# Side chains at the interface of a minibinder and an N-acetyltransferase domain protein

The target is an N-acetyltransferase domain-containing protein from Microbulbifer thermotolerans.

Target sequence: MQVFTYGAGMIRPAVPSDFQRLQALWLRTLVDAHPSIPQQVWQGKLSNFGHCLQTADLCLVYTANGKQTAEGFALITGTDQLEYLCVSPAFTKRGAGSELMRCAKRGRPQLLMTVLEENLNGRYFLQQQDFKETGRQPCAVSGQAEILMRYRPKLKAA

Starting binder sequence: MEEKKESQEWLRRNIKKLLKKIEKNGADEIDVFIIAFYYENYGEYFSKKQLEEMKKFLEKAEKQ

Predicted complex (target, then binder):
Amino acid sequence: MQVFTYGAGMIRPAVPSDFQRLQALWLRTLVDAHPSIPQQVWQGKLSNFGHCLQTADLCLVYTANGKQTAEGFALITGTDQLEYLCVSPAFTKRGAGSELMRCAKRGRPQLLMTVLEENLNGRYFLQQQDFKETGRQPCAVSGQAEILMRYRPKLKAA
Amino acid sequence: MEEKKESQEWLRRNIKKLLKKIEKNGADEIDVFIIAFYYENYGEYFSKKQLEEMKKFLEKAEKQ
């Protein structure tokens, strides 16, 4: 059985030895993406992240070729909720995010993801991945809008 | 307790949940990949019953 190989990296399922690294990636990427939200707010949510890892329906990890260290991950709950897609800064713009998204999309009639208004890079990435905005709602924690985004595969002619 | 026990608990719970979901909804190519990856690389962490269930699933997937 072959592991999925994509240019400079590989995708595999998460294992428990990843979890400390995934937490670090989660914290770093969320802090960097949300300049108006202090790091302490995200640190206070570490137990919630741990719970997502325990209850995930799918968690895929991106690694550099020949390496075991996670450099990105995608985490899905509830069959279609893309909770997180996080990529190490060293691997952004190298296709890691697109490859994780490609695997996350596979076999699903839709994917749903929320992104905060200030997360401009995340919003642009989701647009490029064919997600469309379906609504907005207030974010109780930050006071800015949460933007609801949906991906659906293109329908073929009936 | 030990890190190995915690890893075992997570892996066993994760595969049980995945197999139950496959029984309900059917399997896709990613499900086959995940089960094969865990079976081949982390087999020592699963119960004998789980290993048989994973093996049976993989043999079915190979025939198709």

All structures and binding effects here are computed predictions, which only experiments could confirm.

## The middle of helix 1 and the face of helix 2

Step 1 makes the mutation Asn14→Asp in binder helix 1, where the asparagine only grazes target Ala56. The calculation strongly disfavors it, so the starting design remains the parent sequence. Asp14 finds no stable partner, and binder Tyr38 loses its contacts with target Pro13 and Ala14. Repulsion from nearby target Asp57 is a plausible cause.

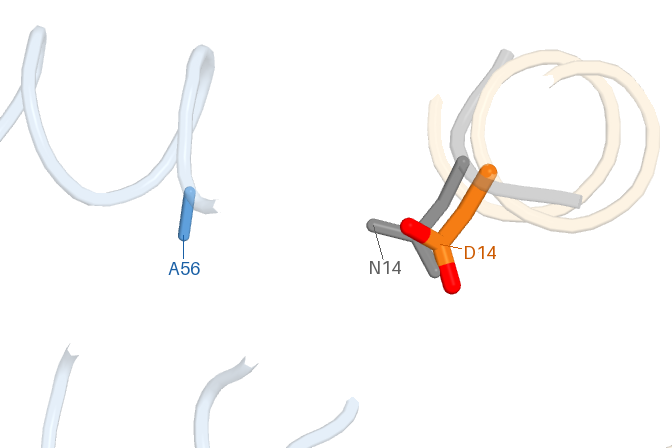
Asn14→Asp beside target Ala56, with the old side chain in gray, the new one in orange and target residues in blue. Throughout, dashed lines are the polar contacts of just the one model drawn; the text follows the consensus of the predictions, so the two can differ.

Step 2 is Phe33→Leu in binder helix 2, whose ring lies against target Met1, Val3, Phe4, Arg12 and Pro13. The variant scores above the parent sequence and replaces it. Leucine keeps only Val3 and Phe4, so extra contact cannot explain the gain; a smaller, still hydrophobic side chain may simply fit more comfortably.

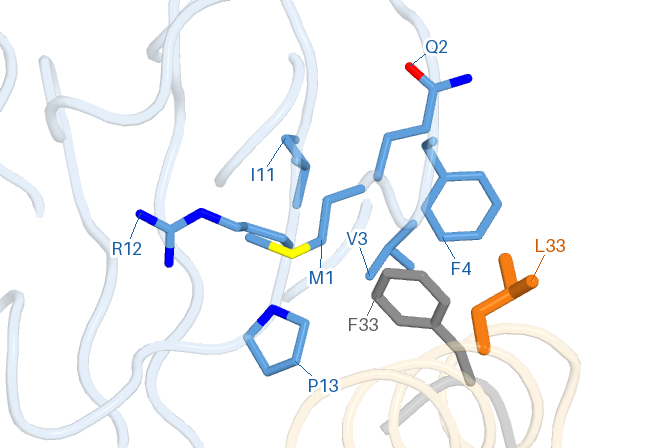
Phe33→Leu among target Met1, Val3, Phe4, Arg12 and Pro13.

Step 3 combines Leu11→Lys and Phe37→Ser. Binder Leu11 rests on target Pro16, while binder Phe37 covers target Met1, Val3, Arg12 and Pro13. The pair scores far below the parent sequence and is dropped. No reliable binding arrangement emerges, probably because both helices trade hydrophobic packing for a polar group.

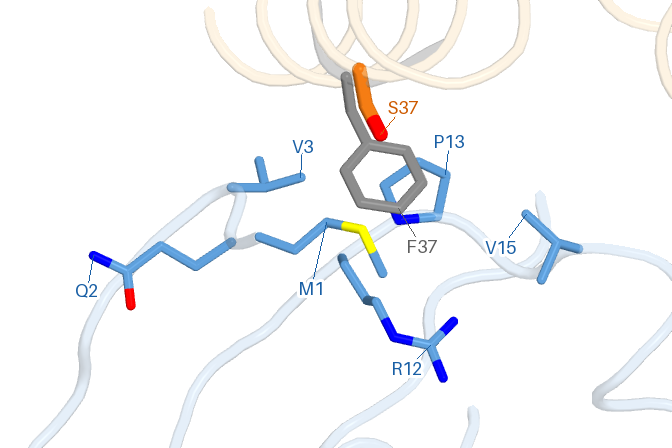
Phe37→Ser near target Met1, Val3, Arg12 and Pro13, with the variant overlaid on the earlier pose.

Step 4 joins Asn14→Asp, next to target Ala56, with Glu29→Ala and Ile34→Lys. Binder Glu29 forms a salt bridge with target Arg106, and binder Ile34 sits on target Pro13. The modelled interaction gets much weaker, and none is kept. Ala29 cannot form the bridge, Lys34 brings a charge against Pro13, and Asp14 again has no partner. Since Asp14 is very costly alone, the effects of the other two remain unknown.

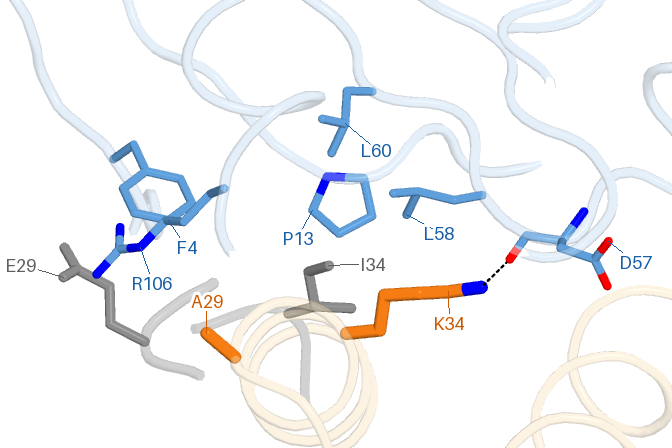
Ile34→Lys and Glu29→Ala with target Phe4, Pro13, Leu58 and Arg106.

## Helix 3, helix 2 and the loop before it

Step 5 is Glu62→Ala, at a helix 3 position with no lasting target contact. The variant scores about level with the parent sequence, which stays. Alanine makes no contact either, as expected this far from the interface.

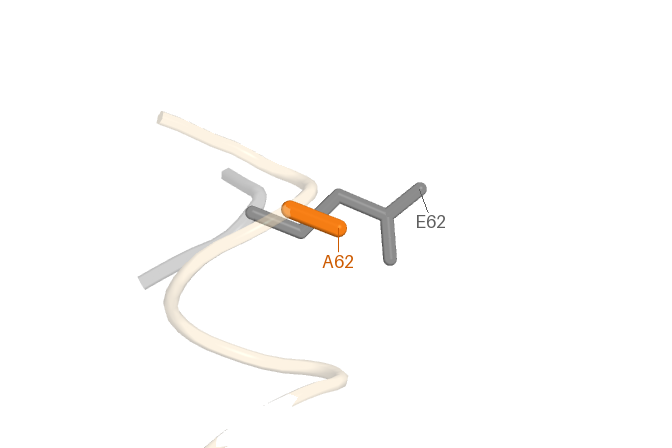
Glu62→Ala, with no target residue close enough to draw.

Step 6 pairs Ile30→Leu with Phe37→Val. Binder Ile30 nestles against target Phe4, Cys103 and Arg106, and binder Phe37 spans target Met1, Val3, Arg12 and Pro13. The pair is heavily disfavored by the calculation and discarded. Leu30 touches target Phe4 and Leu60, while Val37 reaches only Pro13. Both mutations preserve hydrophobicity, which suggests that shape and reach matter too.

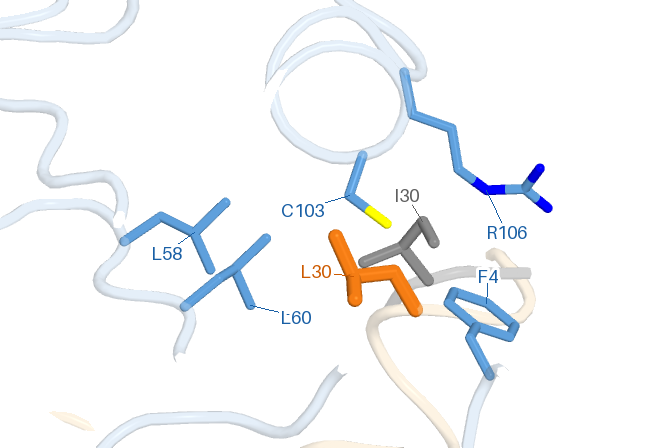
Ile30→Leu among target Phe4, Leu60, Cys103 and Arg106.

Step 7 introduces Arg13→Leu, Asp28→Tyr and Asn41→Met. Binder Arg13 hydrogen-bonds to target Gln54, the loop residue Asp28 brushes target Arg106 and Gly107, and Asn41 brushes target Met1. The variant scores below the parent sequence and is set aside. Tyr28 packs against target Gly107 and Arg108, and Met41 against target Met1, but Leu13 loses its partner. Binder Lys17 also shifts its backbone hydrogen bonds from target Thr55 and Ala56 to Gln54. The added packing may not repay these polar changes.

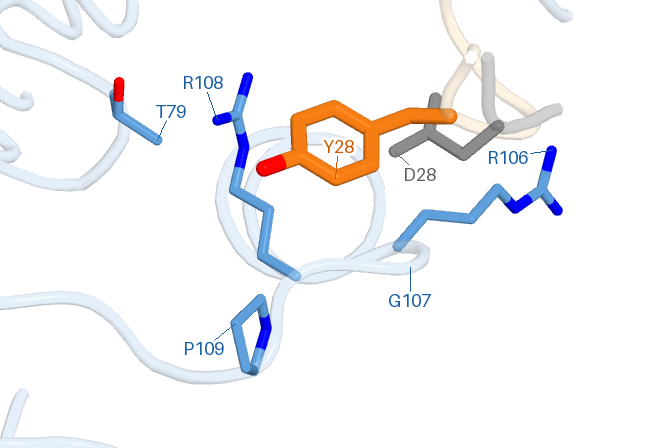
Asp28→Tyr near target Arg106, Gly107 and Arg108, with the old binder overlaid on the new pose.

## Side chains facing the target backbone

Step 8 is Trp10→Phe. The binder's tryptophan lies against target Pro16, Phe19 and Gln54 and hydrogen-bonds to the backbone of target Leu53. The modelled interaction gets weaker, so Trp10 stays. Phenylalanine keeps the packing partners but lacks the indole NH, making the lost hydrogen bond a likely cause.

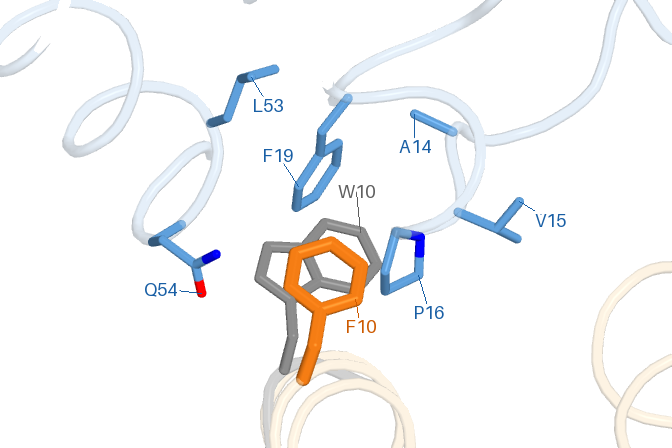
Trp10→Phe among target Pro16, Phe19, Leu53 and Gln54.

Step 9 combines Asp28→Glu, at the edge of target Arg106 and Gly107, with Tyr38→His. Binder Tyr38 packs against target Pro13 and hydrogen-bonds to the backbone of target Ala14. The pair scores far below the parent sequence and is not retained. Glu28 merely skims Gly107, while His38 keeps Pro13 but loses the hydrogen bond. Histidine may be too short, although this step does not isolate it.

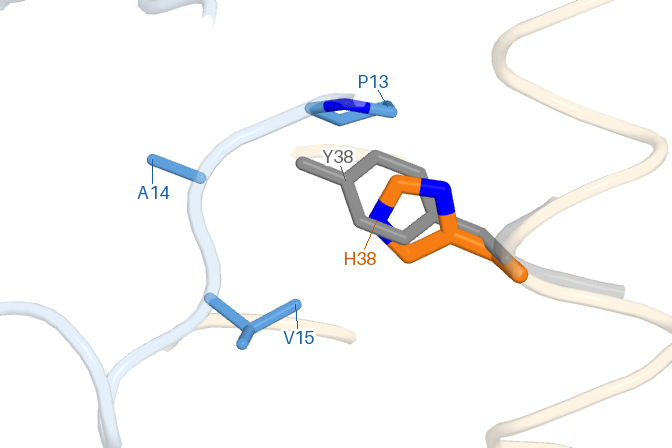
Tyr38→His beside target Pro13, Ala14 and Val15.

Step 10 is Lys17→Leu, replacing a binder side chain that hydrogen-bonds to the backbone of target Thr55 and Ala56. The calculation disfavors it, and Lys17 stays. Leucine makes only glancing contact with Ala56. Backbone carbonyls suit a long hydrogen-bond donor, a role hydrocarbon cannot fill.

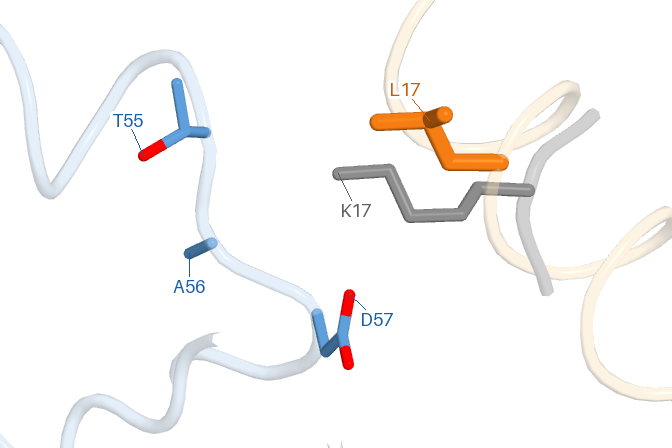
Lys17→Leu beside target Thr55, Ala56 and Asp57.

## The target stretch from Arg12 to Pro16, and helix 3

Step 11 makes Ile34→Met, Phe37→Leu and Tyr42→Phe. Binder Ile34 touches target Pro13, Phe37 covers target Met1, Val3, Arg12 and Pro13, and Tyr42 rests on target Val15. The modelled interaction becomes much weaker, and the parent sequence stands. Met34 adds target Leu58 and Phe42 adds Arg12, but Leu37 holds only Pro13. The whole binder shifts, and its Trp10 loses the bond to target Leu53. Reshaping one helix apparently unsettles the other.

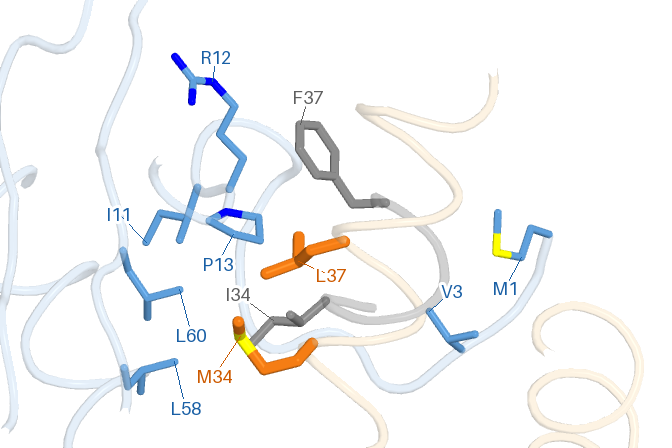
Phe37→Leu and Ile34→Met with target Val3, Arg12, Pro13 and Leu58.

Step 12 pairs Asn14→Gln, at the fringe of target Ala56, with Phe37→Tyr, over target Met1, Val3, Arg12 and Pro13. The pair is favored by the calculation and becomes the parent sequence. Tyr37 preserves the ring's contacts, and the neutral Gln14 lightly touches target Ala56 and Asp57. Binder Trp10 gains target Ala14 and binder Leu33 gains target Arg12 and Pro13, although binder Lys21 loses a salt bridge with Asp57. Closer seating may explain the gain, but neither mutation can be credited alone.

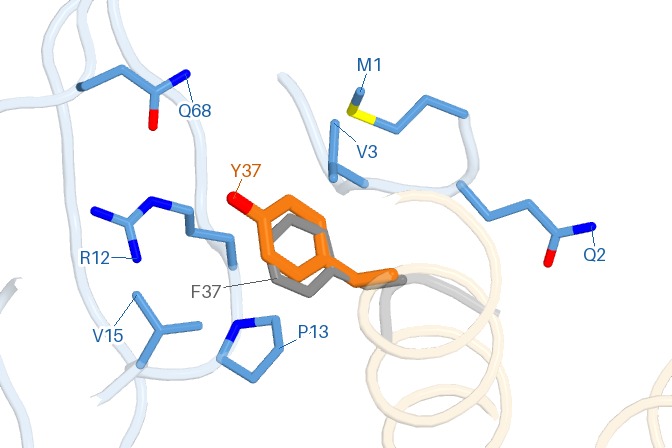
Phe37→Tyr with target Met1, Val3, Arg12 and Pro13.

Step 13 applies Glu62→Ala, still away from the target, to this parent sequence. The modelled interaction is essentially unchanged, and Glu62 stays. Alanine touches no target residue, and the loss of distant contacts with target Val3 and Phe4 has no evident cost.

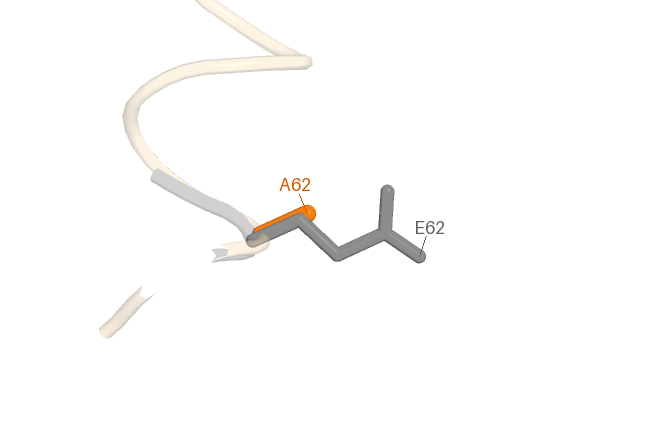
Glu62→Ala, with no target residue within drawing range.

Step 14 is Tyr38→Met. The binder's tyrosine now contacts target Pro13 and Val15 while bonding to the backbone of target Ala14. The variant scores far below the parent sequence and is discarded. Methionine only skims Pro13 and Ala14, probably because it offers neither a flat ring nor a hydroxyl.

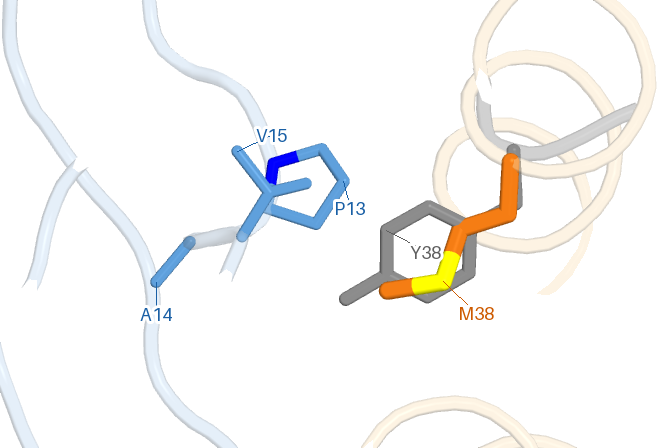
Tyr38→Met beside target Pro13, Ala14 and Val15.

## The binder loops and the neighboring helix faces

Step 15 brings together Met1→Ser, Asp28→Asn and Ser47→Pro. Binder Met1 and Ser47 have no persistent target contacts, and Asp28 grazes target Arg106 and Gly107. The modelled interaction gets stronger, and all three enter the parent sequence. Asn28 packs against Arg106, and the salt bridge from binder Lys21 to target Asp57 returns. Ser1 and Pro47 remain off the interface, though proline could stiffen its loop, so the credit cannot be assigned.

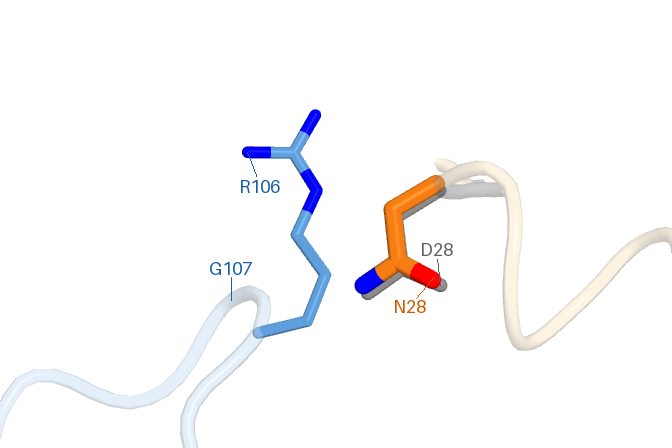
Asp28→Asn beside target Arg106 and Gly107.

Step 16 is Asn28→Tyr, at the binder position now resting on target Arg106. It scores below the parent sequence, so Asn28 stays. Tyrosine packs against target Gly107 and bonds to its backbone, but binder Ile30 loses target Phe4 and Arg106, and binder Lys17 loses target Thr55. The bulky ring seems to gain its contacts at the expense of others.

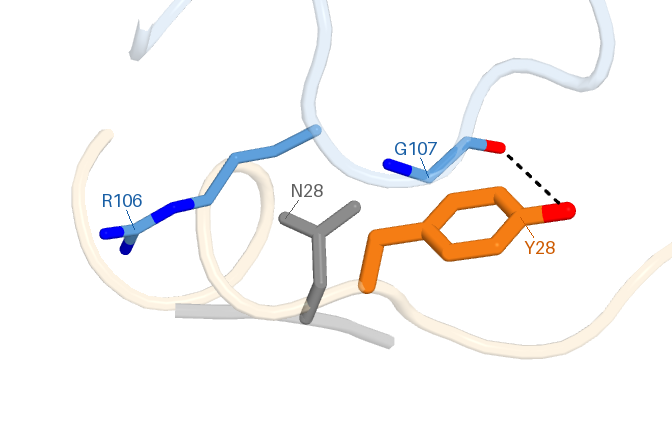
Asn28→Tyr beside target Arg106 and Gly107.

Step 17 is Tyr38→Glu, replacing the binder ring that meets target Pro13, Ala14 and Val15. The calculation strongly disfavors it, and Tyr38 stays. Glutamate makes only faint contact with these residues. Its charge presumably suits their nonpolar side chains poorly, and like histidine and methionine it does not reproduce the backbone hydrogen bond.

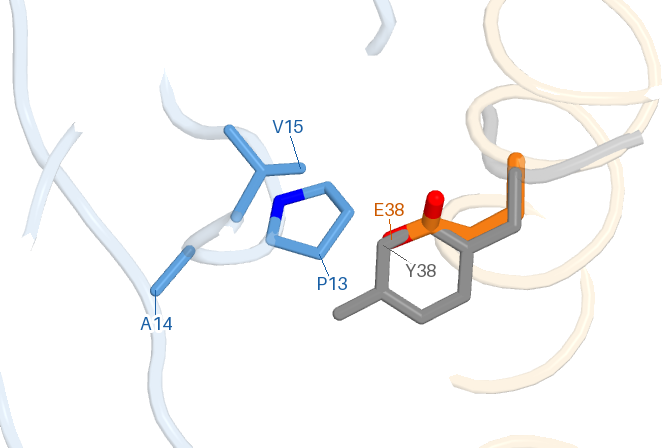
Tyr38→Glu beside target Pro13, Ala14 and Val15.

Step 18 combines Gln14→Lys and Leu33→Lys. Binder Gln14 brushes target Ala56 and Asp57, and binder Leu33 lies against target Val3, Phe4, Arg12 and Pro13. The modelled interaction gets weaker, and the pair is dropped. Lys14 gains hydrogen bonds to the backbone of Ala56 and Asp57, while binder Lys17 loses its bond to Ala56. Lys33 keeps only Val3 and Phe4. A positive charge on this hydrophobic patch near Arg12 may be costly, as may competition between Lys14 and Lys17.

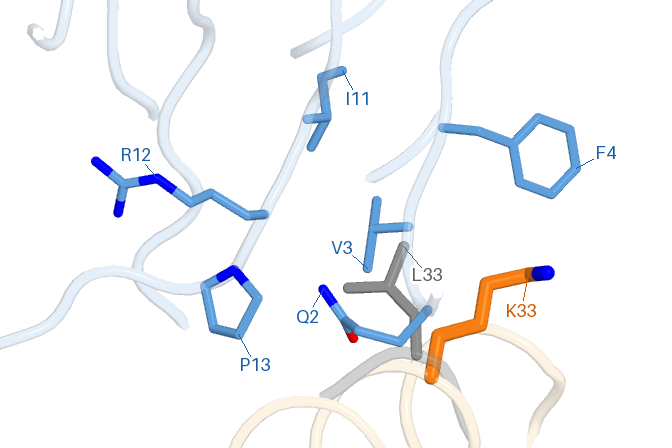
Leu33→Lys among target Val3, Phe4, Arg12 and Pro13.

## What the target asks of a binder

The best design is the parent sequence from step 15, which scores far above the start. It carries Met1→Ser, Asn14→Gln, Asp28→Asn, Phe33→Leu, Phe37→Tyr and Ser47→Pro.

Final binder sequence: SEEKKESQEWLRRQIKKLLKKIEKNGANEIDVLIIAYYYENYGEYFPKKQLEEMKKFLEKAEKQ

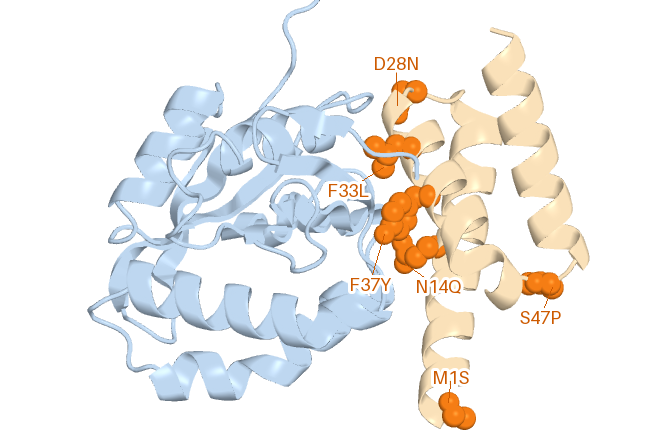
The final complex, with the target in pale blue, the binder in pale orange and side chains that differ from the start as orange spheres.

The predictions favor aromatic residues that both pack and hydrogen-bond to the target backbone: binder Trp10 at target Pro16, Phe19 and Leu53, and binder Tyr38 at target Pro13 to Val15. They also favor a long donor, binder Lys17, at target Thr55 and Ala56.

On binder helix 2, they favor leucine over phenylalanine at position 33, against target Val3 and Phe4. Position 37 appears to need an aromatic ring spanning target Met1, Val3, Arg12 and Pro13, though smaller residues are tried only in combinations. The best design also retains hydrophobic Leu11, Ile30, Ile34 and Tyr42, with Glu29 and Lys21 forming salt bridges to target Arg106 and Asp57, but none of these is tested alone.

The predictions argue against aspartate at binder position 14, tyrosine at 28 and replacing Tyr38, and less certainly against lysine at the hydrophobic positions. New contacts are best judged by whether the existing packing and backbone hydrogen bonds survive them.